# Editing a minibinder against a Bifidobacterium DUF5067 domain-containing protein

Target: MDSGNYHIKLVSVTKSSNDYEGKPTAILTYELTNKKNENSNFMDVDIQAFQNGHELDTAIYMDQPEGYDAESSTQTIQPGASKTVTVGYVLEDEISPVSIEASGTLDMSDAKVTGEFSLQ

Starting binder: NEEKEESAEEKLRRILRRRKRFMKRMIEFLKKMKARIREKAGDDEESRELIELIEELEEEYEELMENPDHDFVEVFQKFLKLMAKINQ

The two are predicted to dock like this:
């Protein structure tokens, strides 16, 4: 499903190592395609992660886990190009599913990309 | 008597609140990074350079908390460069 400026594909949410405070985390992997005719050089997508109806904080790691590319979210994406992006989230618990909602920050349409991911 | 859709203004306010919260959490992380570097690395020139960079980033994130519409990408890229250097 496309927003007008981006194509967003949710790939996976998997448990990862603890954050800098020792809290459990999971890493969202998604694929982002820049459909604009100009560079994207900001985090121009709005992604929310939820557990139990509560929005989760993005994770901050003291020691970077395997499979987490912290630079991926800030790198420039040229028109028509795609990038795999990873984002960590602080979990409320390690059992409940994680719901993801994604859209372009300035997208005027109702279209959100959504997905629900089991941690089991 | 419908609803459910977040207006563009509501979406932007939510995004800015999330950014401010992230800036606060980043400042707390940077304080912990300083403590970790002091504990592990001793008092060599590279450790002093890292601590100076961390202190500069703390100030930049404090400014961003007060001005969340400012360009935060450059500050975050400085943070990532710092983390790459630490993880060498």
């Amino acid at each position: 499903m496309d927003s007008g400026n981006y194509h967003i594909k949710l790939v996976s949410v998997t448990k990862s190592s603890n954050d800098y405070e020792g809290k459990p985390t999971a890493i969202l992997t998604y694929e982002l395609t820049n459909k604009k005719n100009e560079n994207s050089n900001f985090m121009d997508v709005d992604i929310q992660a939820f557990q139990n109806g509560h929005e989760l904080d993005t994770a901050i790691y003291m020691d970077q886990p395997e499979g987490y590319d912290a630079e991926s979210s800030t790198q420039t994406i040229q028109p028509g190009a795609s990038k795999t992006v990873t984002v960590g989230y602080v979990l409320e618990d390690e059992i409940s599913p994680v719901s993801i909602e994604a859209s372009g920050t300035l997208d005027m349409s109702d279209a959100k990309v959504t997905g629900e991911f089991s941690l089991q | 008597n419908e609803e459910k859709e977040e207006s563009a203004e509501e979406k932007l306010r939510r995004i800015l609140r999330r950014r401010k919260r992230f800036m606060k959490r980043m400042i707390e992380f940077l304080k912990k990074m300083k403590a970790r570097i002091r504990e592990k690395a001793g008092d060599d020139e590279e450790s002093r350079e890292l601590i100076e960079l961390i202190e500069e980033l703390e100030e930049e994130y404090e400014e961003l908390m007060e001005n969340p519409d400012h360009d935060f990408v450059e500050v975050f890229q400085k943070f990532l460069k710092l983390m790459a250097k630490i993880n060498q």

Structures and outcomes alike come from computer prediction, with nothing measured in a lab.

## Step 1: M to K at position 33, R to I at position 36

Does this variant weaken or strengthen the binder's association with the target?

Result: It is predicted to weaken it greatly. In the binder's first helix, M33 rests against target M62 and R36 grazes it. The variant cannot be placed reliably, perhaps because a charged lysine suits that nonpolar neighbour poorly.

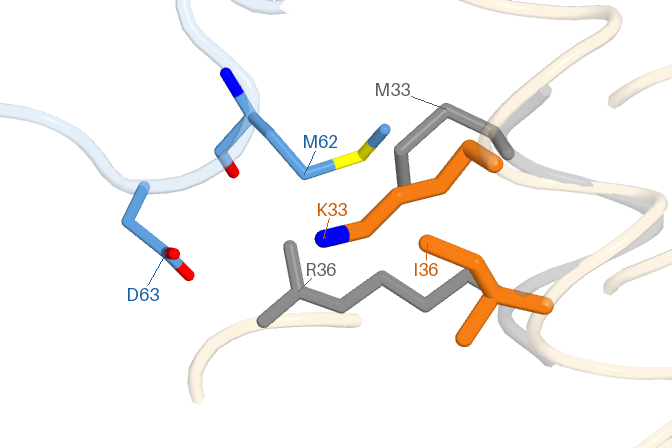
Positions 33 and 36 near target M62 and D63, overlaid on the earlier pose, with old side chains gray, new ones orange and target residues blue. These views use one predicted model apiece and draw its polar contacts as dashes; only those that persist from model to model count as bonds in the text.

## Step 2: R to K at position 25, K to R at position 32

Are these edits expected to enhance or reduce affinity?

Result: Expected to reduce it. Binder R25 lies against target D57 and I60, forms a salt bridge with D57 and hydrogen-bonds to the T58 backbone. Lysine keeps only the hydrogen bond. R32 gains contact with target Y20 and E21, apparently too little to compensate.

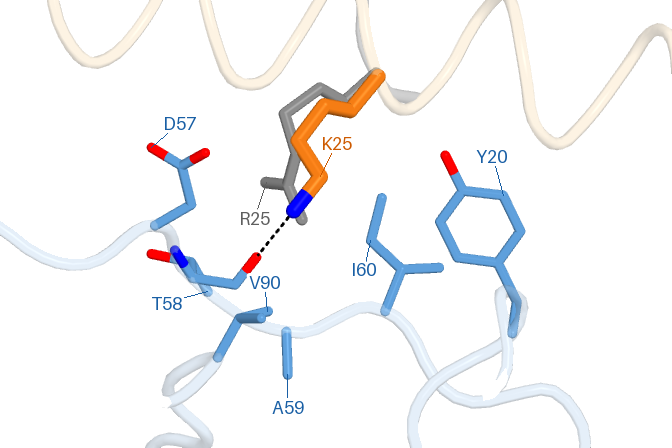
R to K at position 25, near target D57, T58 and I60.

## Step 3: K to Q at position 11, F to G at position 76, L to M at position 80

Does this variant gain or lose affinity?

Result: It loses much of its predicted affinity. Binder K11 gives up packing on target D46 and T105 and hydrogen bonds to S103 and G104; glutamine meets M108 instead. The binder docks differently, with M80 against target N41, F42 and T74. Glycine may also destabilize the third helix.

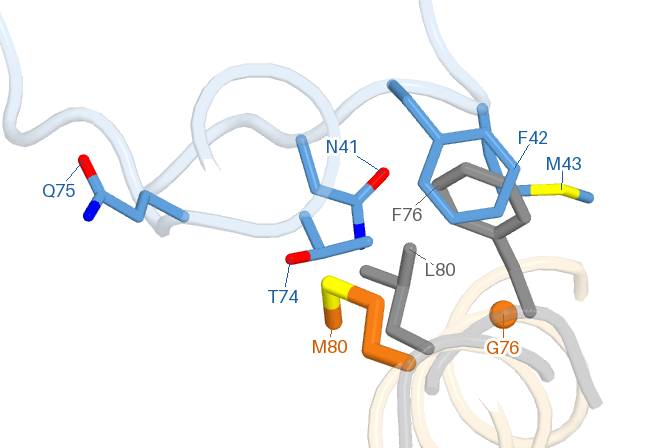
Positions 76 and 80 near target F42, M43 and T74, with the old binder overlaid on the new pose.

## Step 4: M to L at positions 26 and 33, R to K at position 36

Is this variant better, worse or the same for binding?

Result: About the same, by prediction. The leucines preserve the methionines' contacts with target I60 and M62, suggesting either nonpolar side chain serves. K36, like arginine, only brushes M62. The edits are not kept.

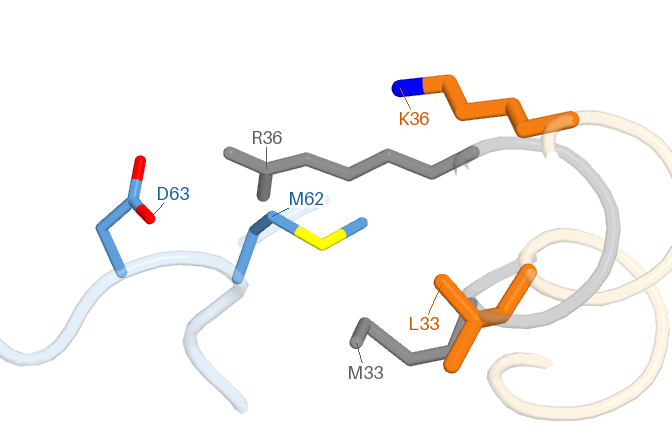
Edits at positions 33 and 36, near target M62 and D63.

## Step 5: F to L at position 22, M to L at position 26, F to Y at position 29

Are these edits deleterious to binding?

Result: Yes, strongly so in the prediction. All three first-helix positions still touch target I60, and Y29 retains Y20 and M62. Binder R21 stops packing against target D57, but the contacts do not explain so large a drop.

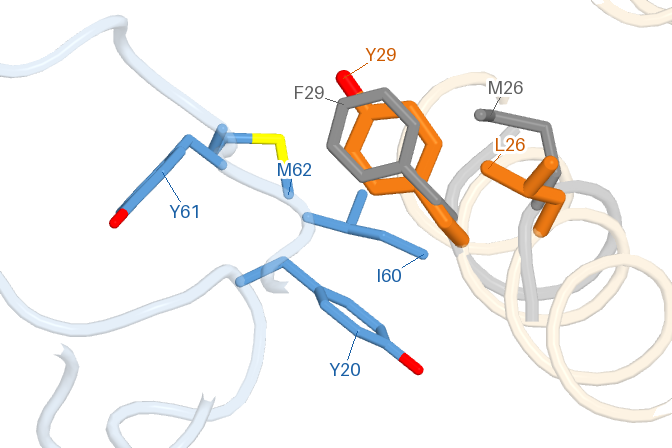
Edits at positions 26 and 29, near target Y20, I60 and M62.

## Step 6: R to I at position 14, R to N at position 18

Does this variant weaken or strengthen the association?

Result: It is predicted to weaken it sharply. Both first-helix arginines form salt bridges with target D46, while R14 also bonds to Q48 and R18 pairs with E55. No dependable pose remains, plausibly because short, neutral replacements cannot satisfy this acidic patch.

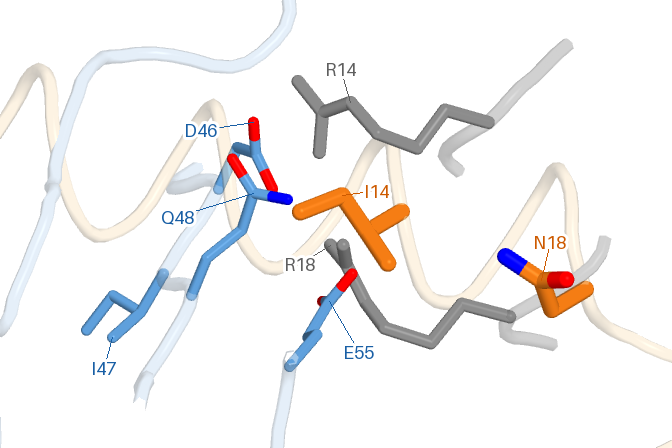
Edits at positions 14 and 18, overlaid on the earlier pose near target D46, Q48 and E55.

## Step 7: R to M at position 25, R to Q at position 36, L to A at position 80

Should these edits enhance or reduce affinity?

Result: Expected to do neither. Binder M25 lacks arginine's polar bonds but still lies against target D57 and I60, so packing may matter more here than charge. Q36 grazes target M62, and A80 keeps E71 while losing A70. The starting binder remains the working design.

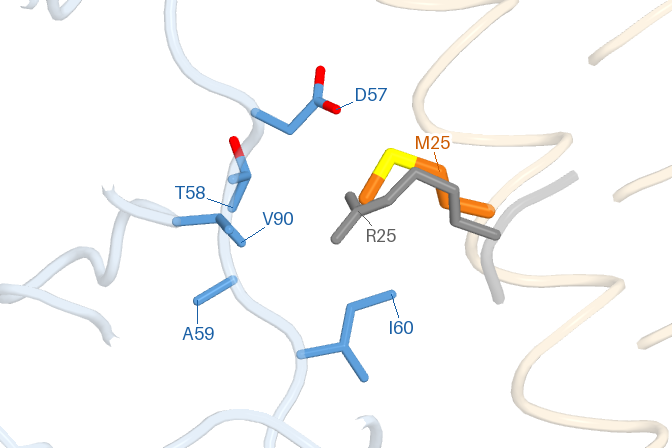
R to M at position 25, near target D57, T58 and I60.

## Step 8: M to K at position 26, H to Y at position 70, V to F at position 73

Does this variant gain or lose affinity?

Result: It suffers a large predicted loss. No credible docking emerges. Lysine puts a charge where binder M26 meets target I60, and phenylalanine adds bulk where V73 meets target F42; either could interfere. Binder H70, in a loop, has no lasting contact to lose.

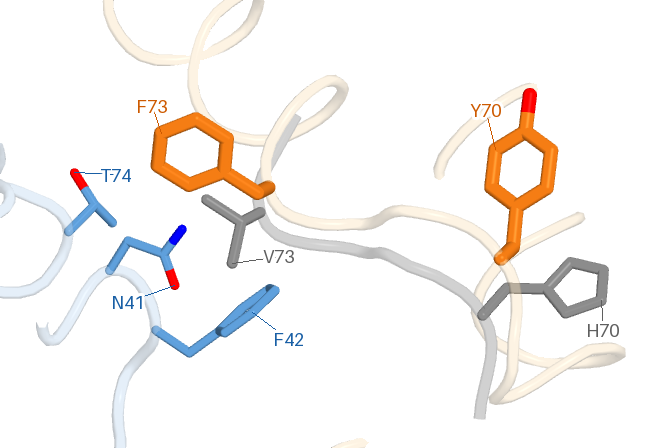
Edits at positions 70 and 73, overlaid on the earlier pose near target N41, F42 and T74.

## Step 9: F to A at position 72, L to V at position 80

Is this variant better, worse or the same for binding?

Result: Predicted to be better. In the third helix, A72 brushes target M43 where phenylalanine had no stable contact, and V80 keeps target A70 and E71. Binder R19 gains a hydrogen bond to the target's M43 backbone, and Q77 settles against target T74. Smaller side chains may permit a closer fit. Both edits enter the working design.

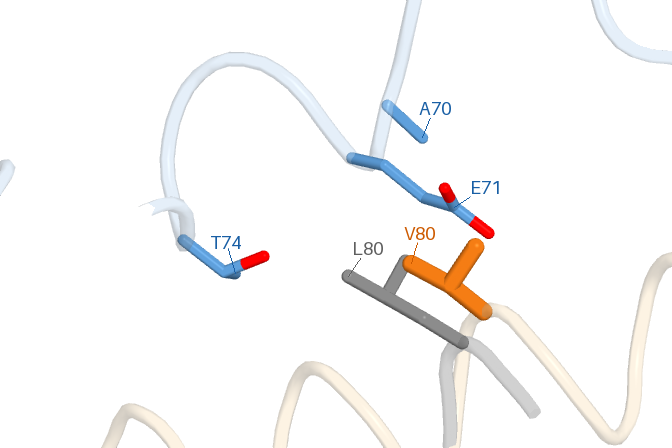
L to V at position 80, near target A70, E71 and T74.

## Step 10: M to R at position 33, N to L at position 87

Are these edits deleterious to binding?

Result: Yes, severely, according to the prediction. Binder R33 loses methionine's hold on target M62, and L87, ending the third helix, cannot make asparagine's hydrogen bond to the M62 backbone. The binder shifts, possibly because both attachments go together.

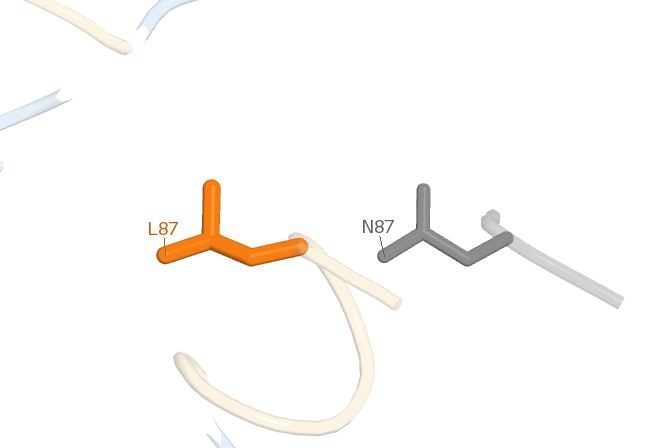
N to L at position 87, with the old binder overlaid on the new pose and no target residue close enough to draw.

## Step 11: R to Y at position 25, M to S at position 26

Does this variant weaken or strengthen the association?

Result: It is predicted to weaken it. Binder Y25 hydrogen-bonds to target D57 but loses T58 and I60, and little S26 scarcely reaches I60. Reduced cover over that nonpolar residue is a likely cause.

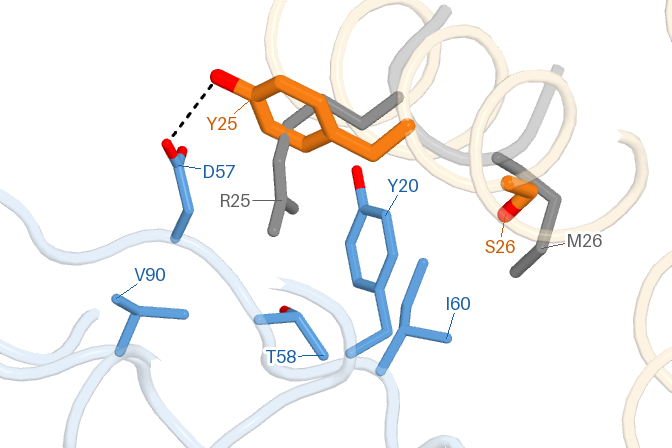
Edits at positions 25 and 26, near target D57, T58 and I60.

## Step 12: R to W at position 25, F to I at position 76

Are these edits expected to enhance or reduce affinity?

Result: Expected to reduce it substantially. Binder W25 retains only packing on target D57, while I76 keeps target T74 and adds F42. The rigid ring may fit poorly where flexible arginine or methionine reaches I60.

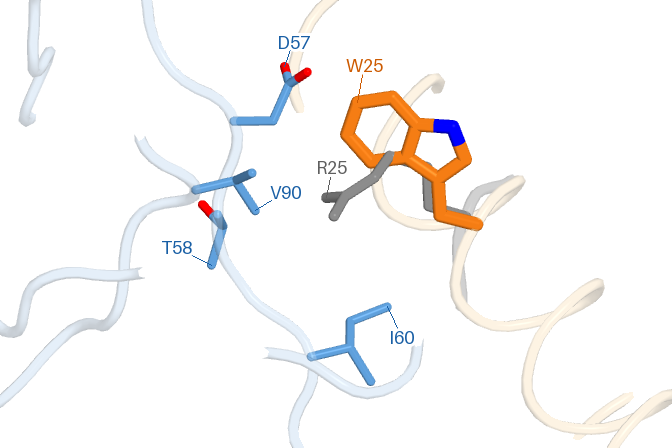
R to W at position 25, near target D57, T58 and I60.

## Step 13: R to H at position 18, A to I at position 72

Does this variant gain or lose affinity?

Result: It loses predicted affinity. Shorter, mostly neutral histidine trades salt bridges with target D46 and E55 for a hydrogen bond to E55. Binder I72 presses against target M43, and R19 loses its bond to that residue's backbone. Either edit could be responsible.

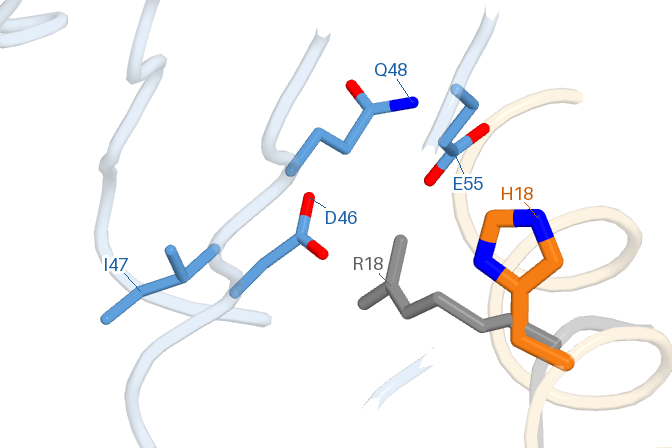
R to H at position 18, near target D46 and E55.

## Step 14: F to L at position 29, Q to T at position 77

Is this variant better or worse than the working design, or the same?

Result: Predicted to bind worse. Binder F29 spans target Y20, I60 and M62, whereas leucine misses I60. T77 bonds to target E71, abandoning glutamine's packing and backbone hydrogen bond at T74. Both replacements may be too short.

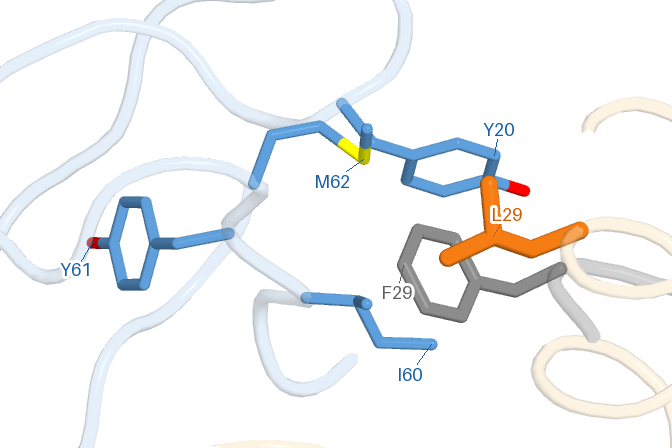
F to L at position 29, near target Y20, I60 and M62.

## Step 15: E to N at position 5, F to M at position 29, Q to N at position 77

Are these edits deleterious to binding?

Result: Yes, they are predicted to be. Binder M29 keeps only target Y20, again suggesting that a broad ring helps, and N77 leaves target T74 for E71. N5, in a binder loop with no previous firm contact, merely skims target D110.

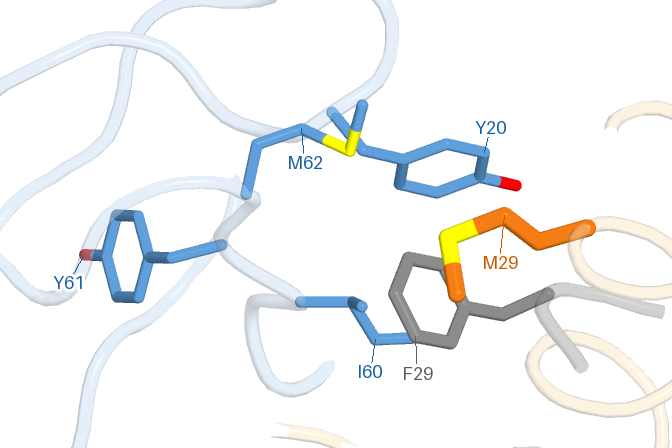
F to M at position 29, near target Y20, I60 and M62.

## Step 16: E to P at position 2, K to F at position 32, F to H at position 76

Does this variant weaken or strengthen the association?

Result: It is predicted to strengthen it. Binder F32 exchanges lysine's salt bridge with target E21 for packing on Y20 and M62, and binder R36 now also rests on M62. H76 keeps target T74, while position 2 stays clear of the interface. Added nonpolar contact may explain the gain, though no edit is tested alone. All three are kept.

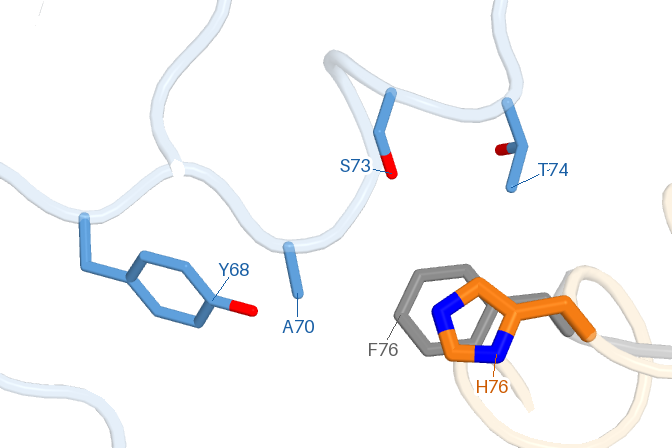
F to H at position 76, near target A70, S73 and T74.

## What this target wants

The best design combines steps 9 and 16, and its predicted binding is far better than the starting binder's.

Final binder: NPEKEESAEEKLRRILRRRKRFMKRMIEFLKFMKARIREKAGDDEESRELIELIEELEEEYEELMENPDHDAVEVHQKFVKLMAKINQ

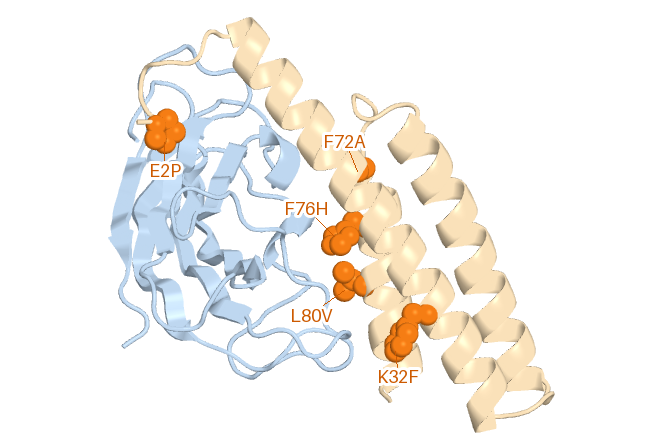
The final complex, with the target pale blue, the binder pale orange and altered side chains as orange spheres.

Most edits come in groups, so individual preferences are inferred. The predictions favor long, positive side chains at binder positions 11, 14 and 18, around target D46, Q48, E55 and S103 to T105. Shorter neutral replacements appear only in poorer designs.

Over target Y20, I60 and M62, they favor nonpolar cover: phenylalanine at binder positions 29 and 32, and methionine or leucine at 26 and 33. Position 25 suits a flexible chain that reaches target I60, such as arginine or methionine.

On the third helix, they favor small A72 and V80, with V73 against target F42, H76 and Q77 against target T74, and N87 bonding to the target's M62 backbone.

The predictions argue against charge at binder positions 26 and 33, lysine or aromatic rings at 25, and shortening the side chains at 29 and 77.